# Single changes in a minibinder against a bacterial ACT domain-containing protein

The target was a bacterial ACT domain-containing protein.

Target sequence: MNTAYQLTIPVENQPGRLAEVSGILAKEKFNIRAITISSFGSSGFLNIMVDDPKLAHKVLEKEGIKTQLKEVIAVIIDDRPGGMDKLIQYLANEKINIENAYGFVLESHKTAVIVLDVSHIDATRRILEEKGFKTLGTESLATIEPFHYLKY

Starting binder sequence: SPDEEFVRRWVENVLRDAKAEVRKKPPGEARLVLEEAVRQLRKVFEIYGVSNADELVAEFERRVAQ

The two are predicted to dock like this:
């Protein structure tokens, strides 16, 4: 079972909230893999991928920052031209609605991770794996070193 | 509570922004704006454990139409 989680934090359009969250995560020595903001006007959500999302969730809540621990799908793709297109075209052909998507590089010019926020996690993971895409769980993400340490 | 205050402020901000965007759009695009605003509301209601989300969404939709 390859379950992955992101942190989702409601934010108003205030630059200080991101700095506050980033500071807490840095102080507590979390490795931030990716940060995105999905917004509607002056309101939005900060979405954060870290190495230990369950612990980060507890730390942020303890600091008074209301945080959702949201289940997502983390997919390995080729970090080459067309790598993401294959995933996107397949998801479109399967009529899978993607609420949000973002990525980060595991090994430059070789592999990247795409995070997918979808409504039907288990069904979507199964379909992707049947097509040959590899998914990652939180434990696997926590053990992946930055680019220069990747070994197969 | 601070959580209730945050949610109330969030809803009013989304309402203000949704009304502004809906006025600028033809009906098909206005519907998409409303759908996105509702998704944003339901996300914040879920995070804060709001018990009457469906009722609040219905009220929000009426207020956008005003």
């Amino acid at each position: 079972m390859n379950t992955a989680y992101q942190l989702t934090i409601p934010v108003e359009n205030q630059p200080g909230r991101l700095a506050e969250v980033s500071g807490i995560l840095a102080k507590e020595k979390f490795n931030i893999r990716a940060i995105t903001i999905s917004s509607f006007g002056s309101s939005g959500f900060l979405n954060i991928m870290v190495d230990d999302p369950k612990l980060a969730h507890k730390v942020l809540e303890k600091e008074g920052i209301k945080t959702q621990l949201k289940e997502v799908i983390a997919v390995i793709i080729d970090d080459r031209p067309g790598g993401m297109d294959k995933l996107i075209q397949y998801l479109a052909n399967e009529k899978i609605n993607i609420e949000n998507a973002y990525g980060f590089v595991l090994e430059s010019h070789k592999t990247a991770v795409i995070v997918l926020d979808v409504s039907h996690i288990d069904a979507t993971r199964r379909i992707l794996e049947e097509k040959g895409f590899k998914t990652l769980g939180t434990e696997s993400l926590a053990t992946i070193e930055p680019f220069h340490y990747l070994k197969y | 509570s601070p959580d209730e205050e945050f949610v109330r402020r969030w809803v009013e901000n989304v309402l203000r922004d949704a009304k502004a965007e809906v006025r600028k759009k033809p009906p098909g695009e206005a519907r998409l704006v409303l759908e996105e605003a509702v998704r944003q509301l339901r996300k914040v209601f879920e995070i804060y454990g709001v018990s009457n989300a469906d009722e609040l969404v219905a009220e929000f939709e009426r207020r956008v139409a005003q």

All structures and effects on binding described here were computed, and none was measured.

1. The A37G mutant was predicted to bind about as well as the starting design, which served as the template. Ala37, in the binder's second helix, had rested against target Phe40, whereas glycine hardly reached the ring. Binder Asp3 also gained a salt bridge to target Lys66. The alanine methyl group appeared dispensable, but the change was not kept.

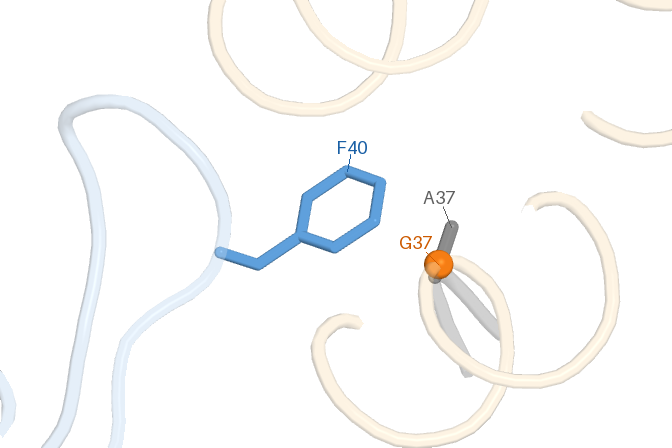
A37G beside target Phe40, with the old side chain in gray, the new in orange and target residues in blue, as in all close-ups. Throughout, dashed lines are the polar contacts of just the one model drawn; some don't hold up in repeat predictions, and the text doesn't count them.

2. K43F had a negative predicted effect. Lys43, in the second helix, had lain against target Phe45. Phenylalanine kept that contact and also reached target Thr8, Gln68 and Lys70, while binder Ile47 exchanged target Phe45 for Lys66 and the Asp3 salt bridge appeared. Touching more of the target did not help, perhaps because a rigid ring disturbed neighboring packing that flexible lysine allowed.

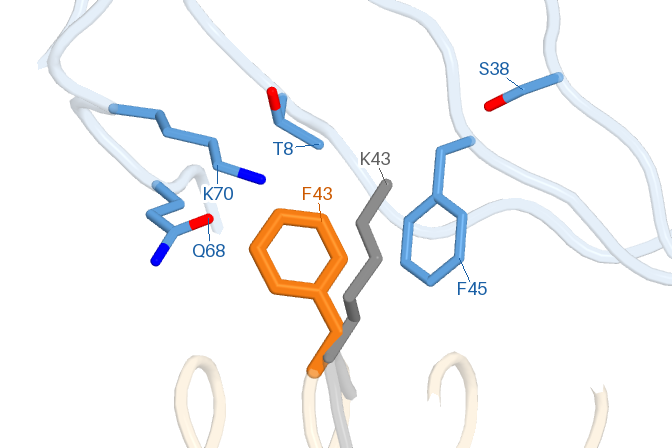
K43F with target Thr8, Phe45, Gln68 and Lys70.

3. With A37Y, the binder was predicted to bind worse. Despite its size, tyrosine only grazed target Phe40, and binder Asp17, Ala18 and Val33 all lost contact with that ring, although the Asp3 salt bridge formed. Since glycine had been tolerated, position 37 probably needed to stay small to leave room for Phe40 between the helices.

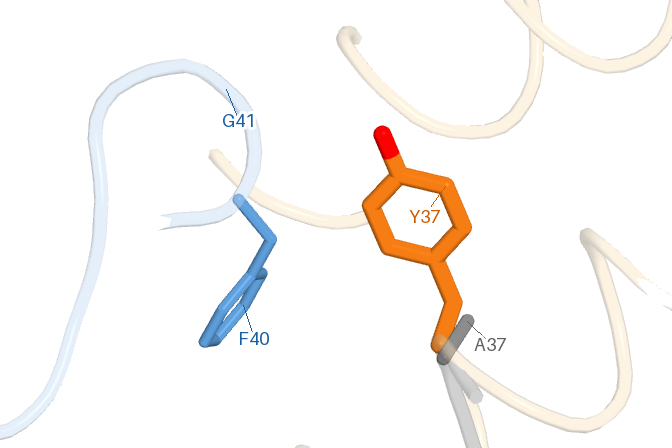
A37Y with target Phe40 and Gly41.

4. The predicted effect of E36Q was neutral, and the template retained glutamate. Both side chains lay against target Phe40 from the second helix. They are similar in length and shape, so the contact seemed not to depend on the negative charge.

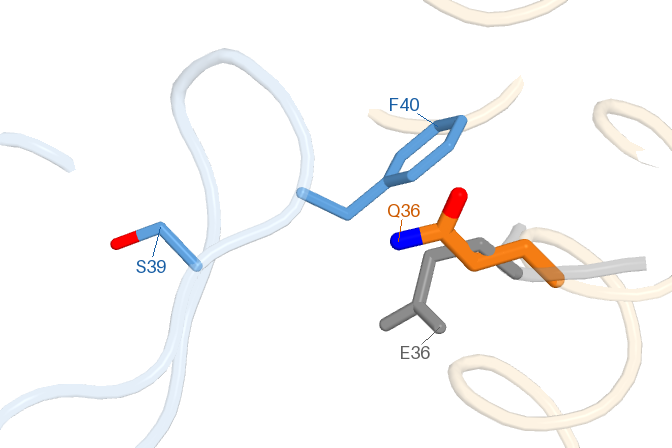
E36Q with target Ser39 and Phe40.

5. The R9Y mutant was predicted to bind worse than the template. Arg9, in the first helix, had both leaned on target Glu12 and formed a salt bridge with it. Tyrosine kept only the packing, and new contacts from binder Asp3 and Ile47 to target Lys66 did not compensate. A neutral aromatic ring may have suited this acidic loop less well than a flexible, positive side chain.

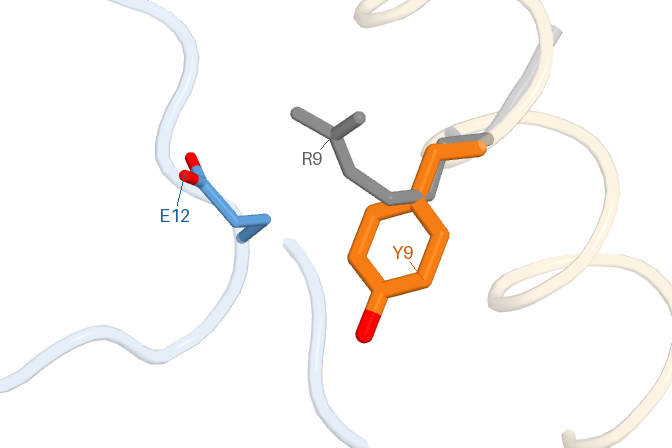
R9Y with target Glu12.

6. For I47A, the predicted effect was strongly negative. From the second helix, Ile47 had spanned target Pro10, Phe45 and Gln68, but alanine reached only Gln68. Shortening the side chain probably uncovered the nonpolar patch formed by the proline and phenylalanine rings.

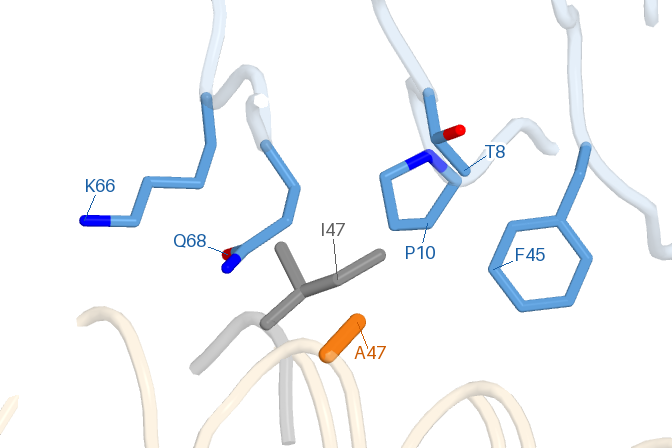
I47A with target Pro10, Phe45 and Gln68.

7. R9K left predicted binding essentially unchanged and was not adopted. Lysine made little contact with target Glu12 and did not reproduce arginine's salt bridge. Loss of that bridge alone was therefore unlikely to explain the tyrosine result; a positive, flexible side chain near Glu12 may have been enough.

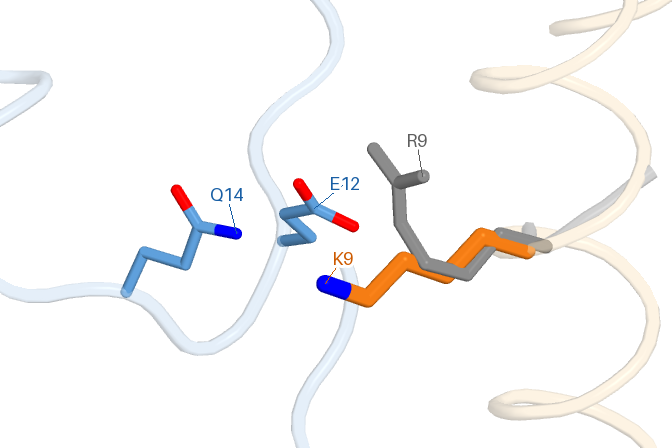
R9K with target Glu12 and Gln14.

8. N13Y gave a mutant predicted to bind worse. Asn13, in the first helix, had sat at the margin of target Glu12, Ser42 and Ser43, while tyrosine pressed against Glu12 alone. As at position 9, an aromatic ring seemed a poor partner for this polar surface.

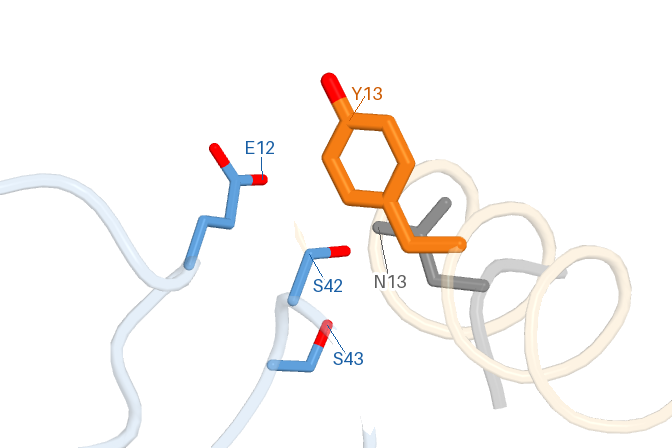
N13Y with target Glu12, Ser42 and Ser43.

9. The predicted effect of D17H was positive, and this mutant became the template. Asp17, in the first helix, had contacted target Phe40 and Gly41 and hydrogen-bonded to Ser42, including its backbone. Histidine kept the packing but not the hydrogen bonds, and binder Arg16 also lost its bond to Ser42. In exchange, binder Phe6 reached target Val11, and binder Trp10 gained hydrogen bonds from its own backbone to target Ser43 and to the backbone of target Gly44. A largely neutral ring may have suited the surroundings of Phe40 better than a carboxylate, letting the helix settle differently.

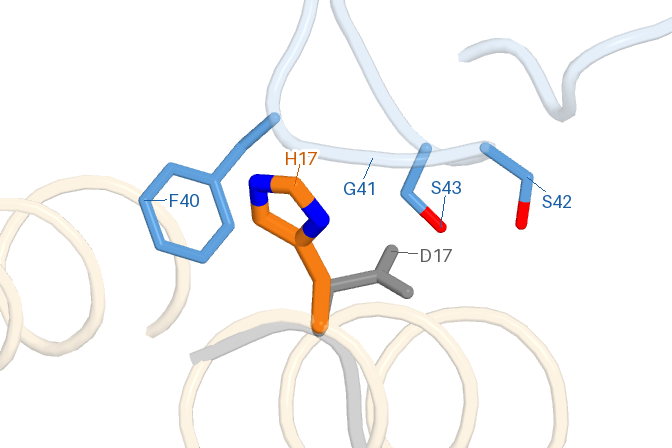
D17H with target Phe40, Gly41, Ser42 and Ser43.

10. Compared with the new template, the F6Y mutant was predicted to bind worse. Phe6, in the first helix, had covered target Pro10, Val11 and Glu12, but tyrosine merely brushed them. Binder Trp10 also lost its hydrogen bonds to target Ser43 and Gly44. The site apparently could not accommodate the extra hydroxyl without loosening the fit.

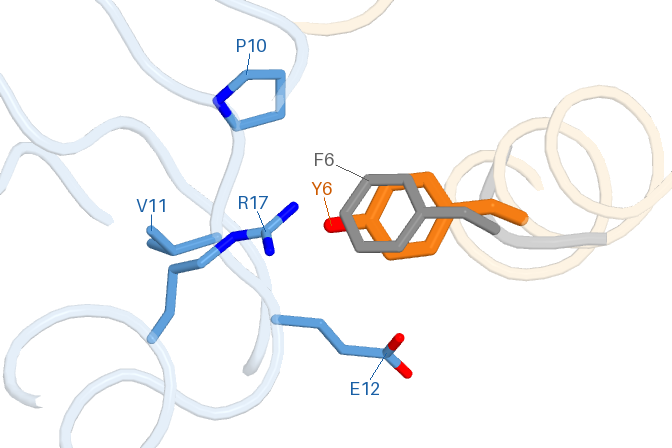
F6Y with target Pro10, Val11, Glu12 and Arg17.

11. K43D had a negative predicted effect. Aspartate still touched target Phe45, and binder Arg39 gained a salt bridge to target Glu99, but binder Trp10 lost its hydrogen bonds to target Val11, Ser43 and Gly44. Like phenylalanine, aspartate lacks lysine's positive charge and long flexible chain, either of which may have helped position the binder.

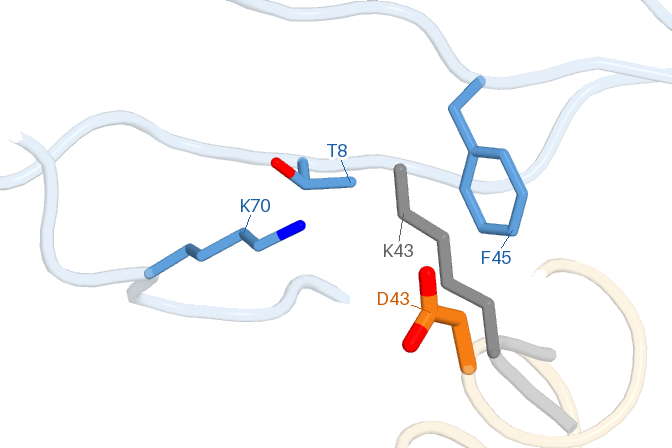
K43D with target Thr8, Phe45 and Lys70.

12. The I47N mutant was predicted to bind much worse. Asparagine retained target Pro10 and Gln68 but not Phe45. Binder Val44 also came away from Phe45, and binder Trp10 lost its hydrogen bond to target Gly44. Together with the alanine result, this suggested that position 47 needed hydrophobic bulk, which a polar amide of similar size could not supply.

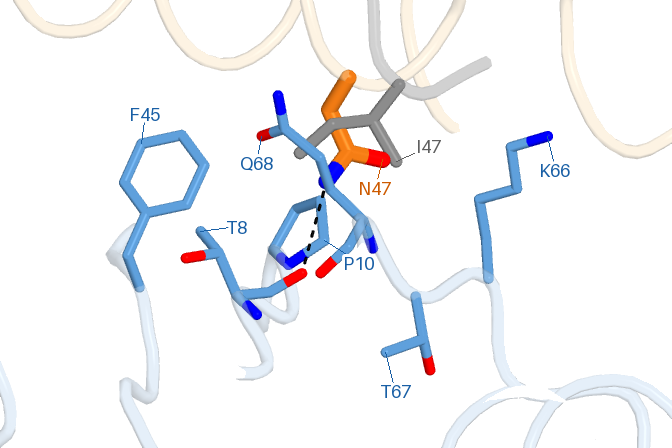
I47N with target Pro10, Phe45 and Gln68.

13. With K43Y, the predicted effect was strongly negative. Tyrosine stayed against target Phe45 and added a hydrogen bond to target Lys70. However, binder Val44 lost Phe45, and binder Trp10 lost its bonds to target Ser43 and Gly44. The new bond at the edge apparently did not offset the disturbance at the center.

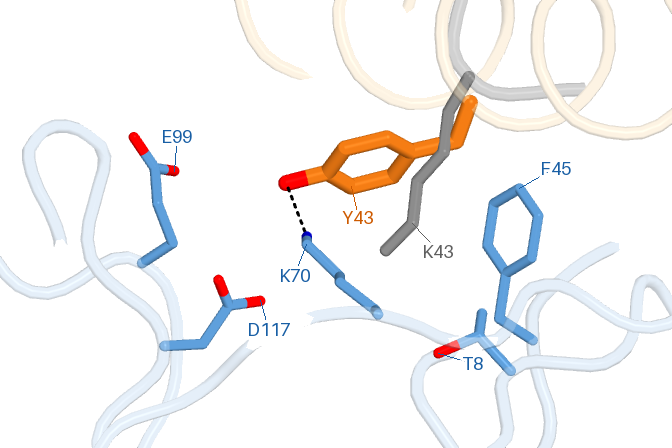
K43Y with target Phe45, Lys70 and Glu99.

14. I47P produced a mutant predicted to bind far worse. Like alanine, proline touched only target Gln68, giving up Pro10 and Phe45, and the backbone bond from binder Trp10 to target Ser43 disappeared. Proline can also distort a helix, but the missing Phe45 contact was common to all three replacements and was the simpler explanation.

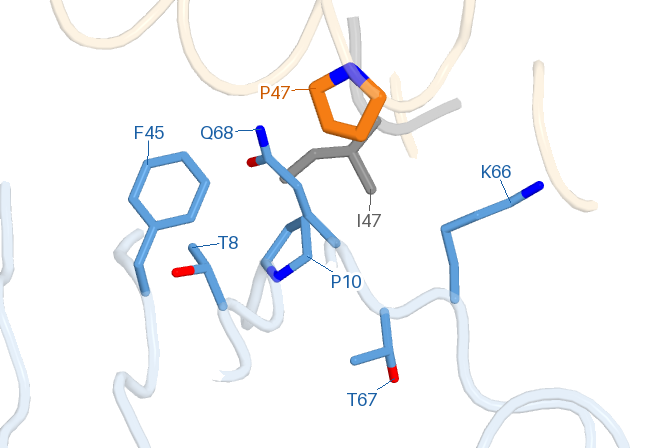
I47P with target Pro10, Phe45 and Gln68.

15. The K43I mutant was predicted to bind worse. Isoleucine kept the contact with target Phe45, and binder Arg39 paired with target Glu99, but binder Phe6 lost target Val11 and binder Trp10 lost its bonds to target Ser43 and Gly44. Aromatic, acidic and aliphatic replacements had all touched Phe45 yet fallen short of lysine. The contacts did not reveal whether its charge or its flexibility mattered more.

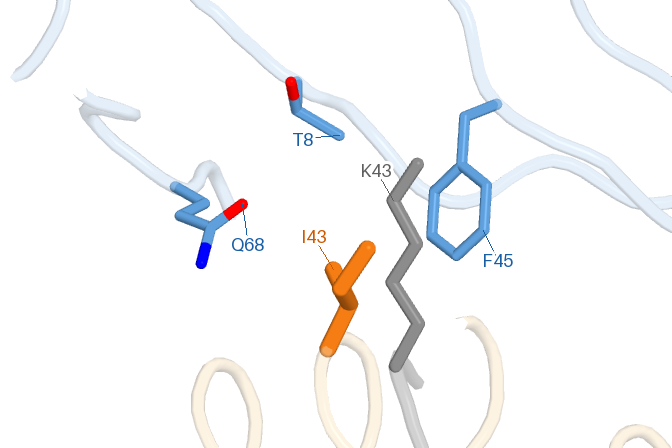
K43I with target Thr8, Phe45 and Gln68.

16. W10F had a positive predicted effect and joined D17H in the template. Trp10, in the first helix, had lain over target Ser43, Gly44 and Phe45, with hydrogen bonds to Ser43 and to the backbones of Val11 and Gly44. Phenylalanine covered the same three residues without any of those bonds. The smaller ring may have fitted more easily, although the contacts alone did not explain the gain. The loss of Trp10 bonds in earlier mutants may thus have signaled a shifted fit without itself being the cause of their poorer results.

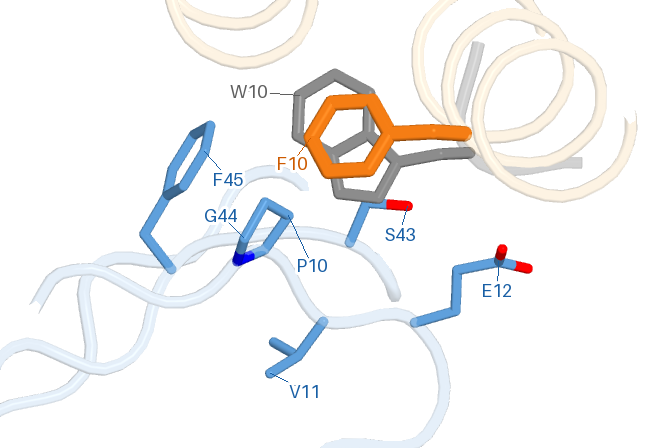
W10F with target Val11, Ser43, Gly44 and Phe45.

17. The N13S mutant was predicted to bind about as well as the template and was not kept. In this background, Asn13 had hydrogen-bonded to target Glu12 and Ser43, whereas serine bonded to target Ser42. Binder Phe10 gained contact with target Val11, while binder Arg9 stopped packing against Glu12. Position 13 seemed to accept small polar residues with different partners, though it had not accepted tyrosine.

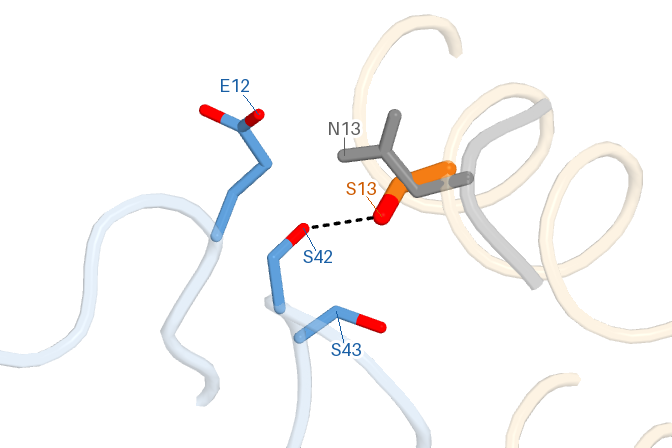
N13S with target Glu12, Ser42 and Ser43.

The best design overall was W10F+D17H. It was predicted to bind far better than the starting design, and its interface was modelled with confidence.

Final binder sequence: SPDEEFVRRFVENVLRHAKAEVRKKPPGEARLVLEEAVRQLRKVFEIYGVSNADELVAEFERRVAQ

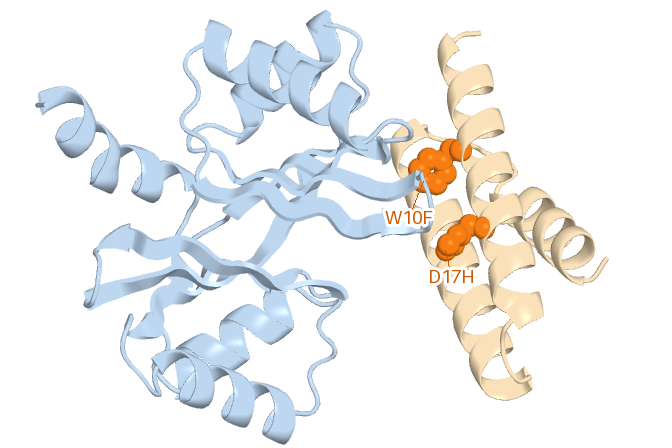
The final complex, with the target in pale blue, the binder in pale orange and the side chains changed by W10F+D17H as orange spheres.

The predictions favored a binder that closely covered two nonpolar sites on this target. At target Pro10 and Phe45, binder Ile47 was the most consistently sensitive residue, with its hydrophobic bulk supported by Val44, by Tyr48 at Pro10 and by phenylalanines at positions 6 and 10. Target Phe40 was surrounded by binder Val14, His17, Ala18, Val33, Glu36, Ala37 and Gln40; here the predictions preferred histidine to aspartate at 17 and a small residue at 37, and accepted glutamate or glutamine at 36. Around these sites, they favored arginine or lysine at 9, a small polar residue at 13 and lysine at 43. They disfavored short or polar residues and proline at 47, tyrosine at 6, 9, 13 and 37, and every tested replacement of Lys43. Extra hydrogen bonds or salt bridges were no reliable guide, since both retained changes gave up hydrogen bonds and still improved predicted binding.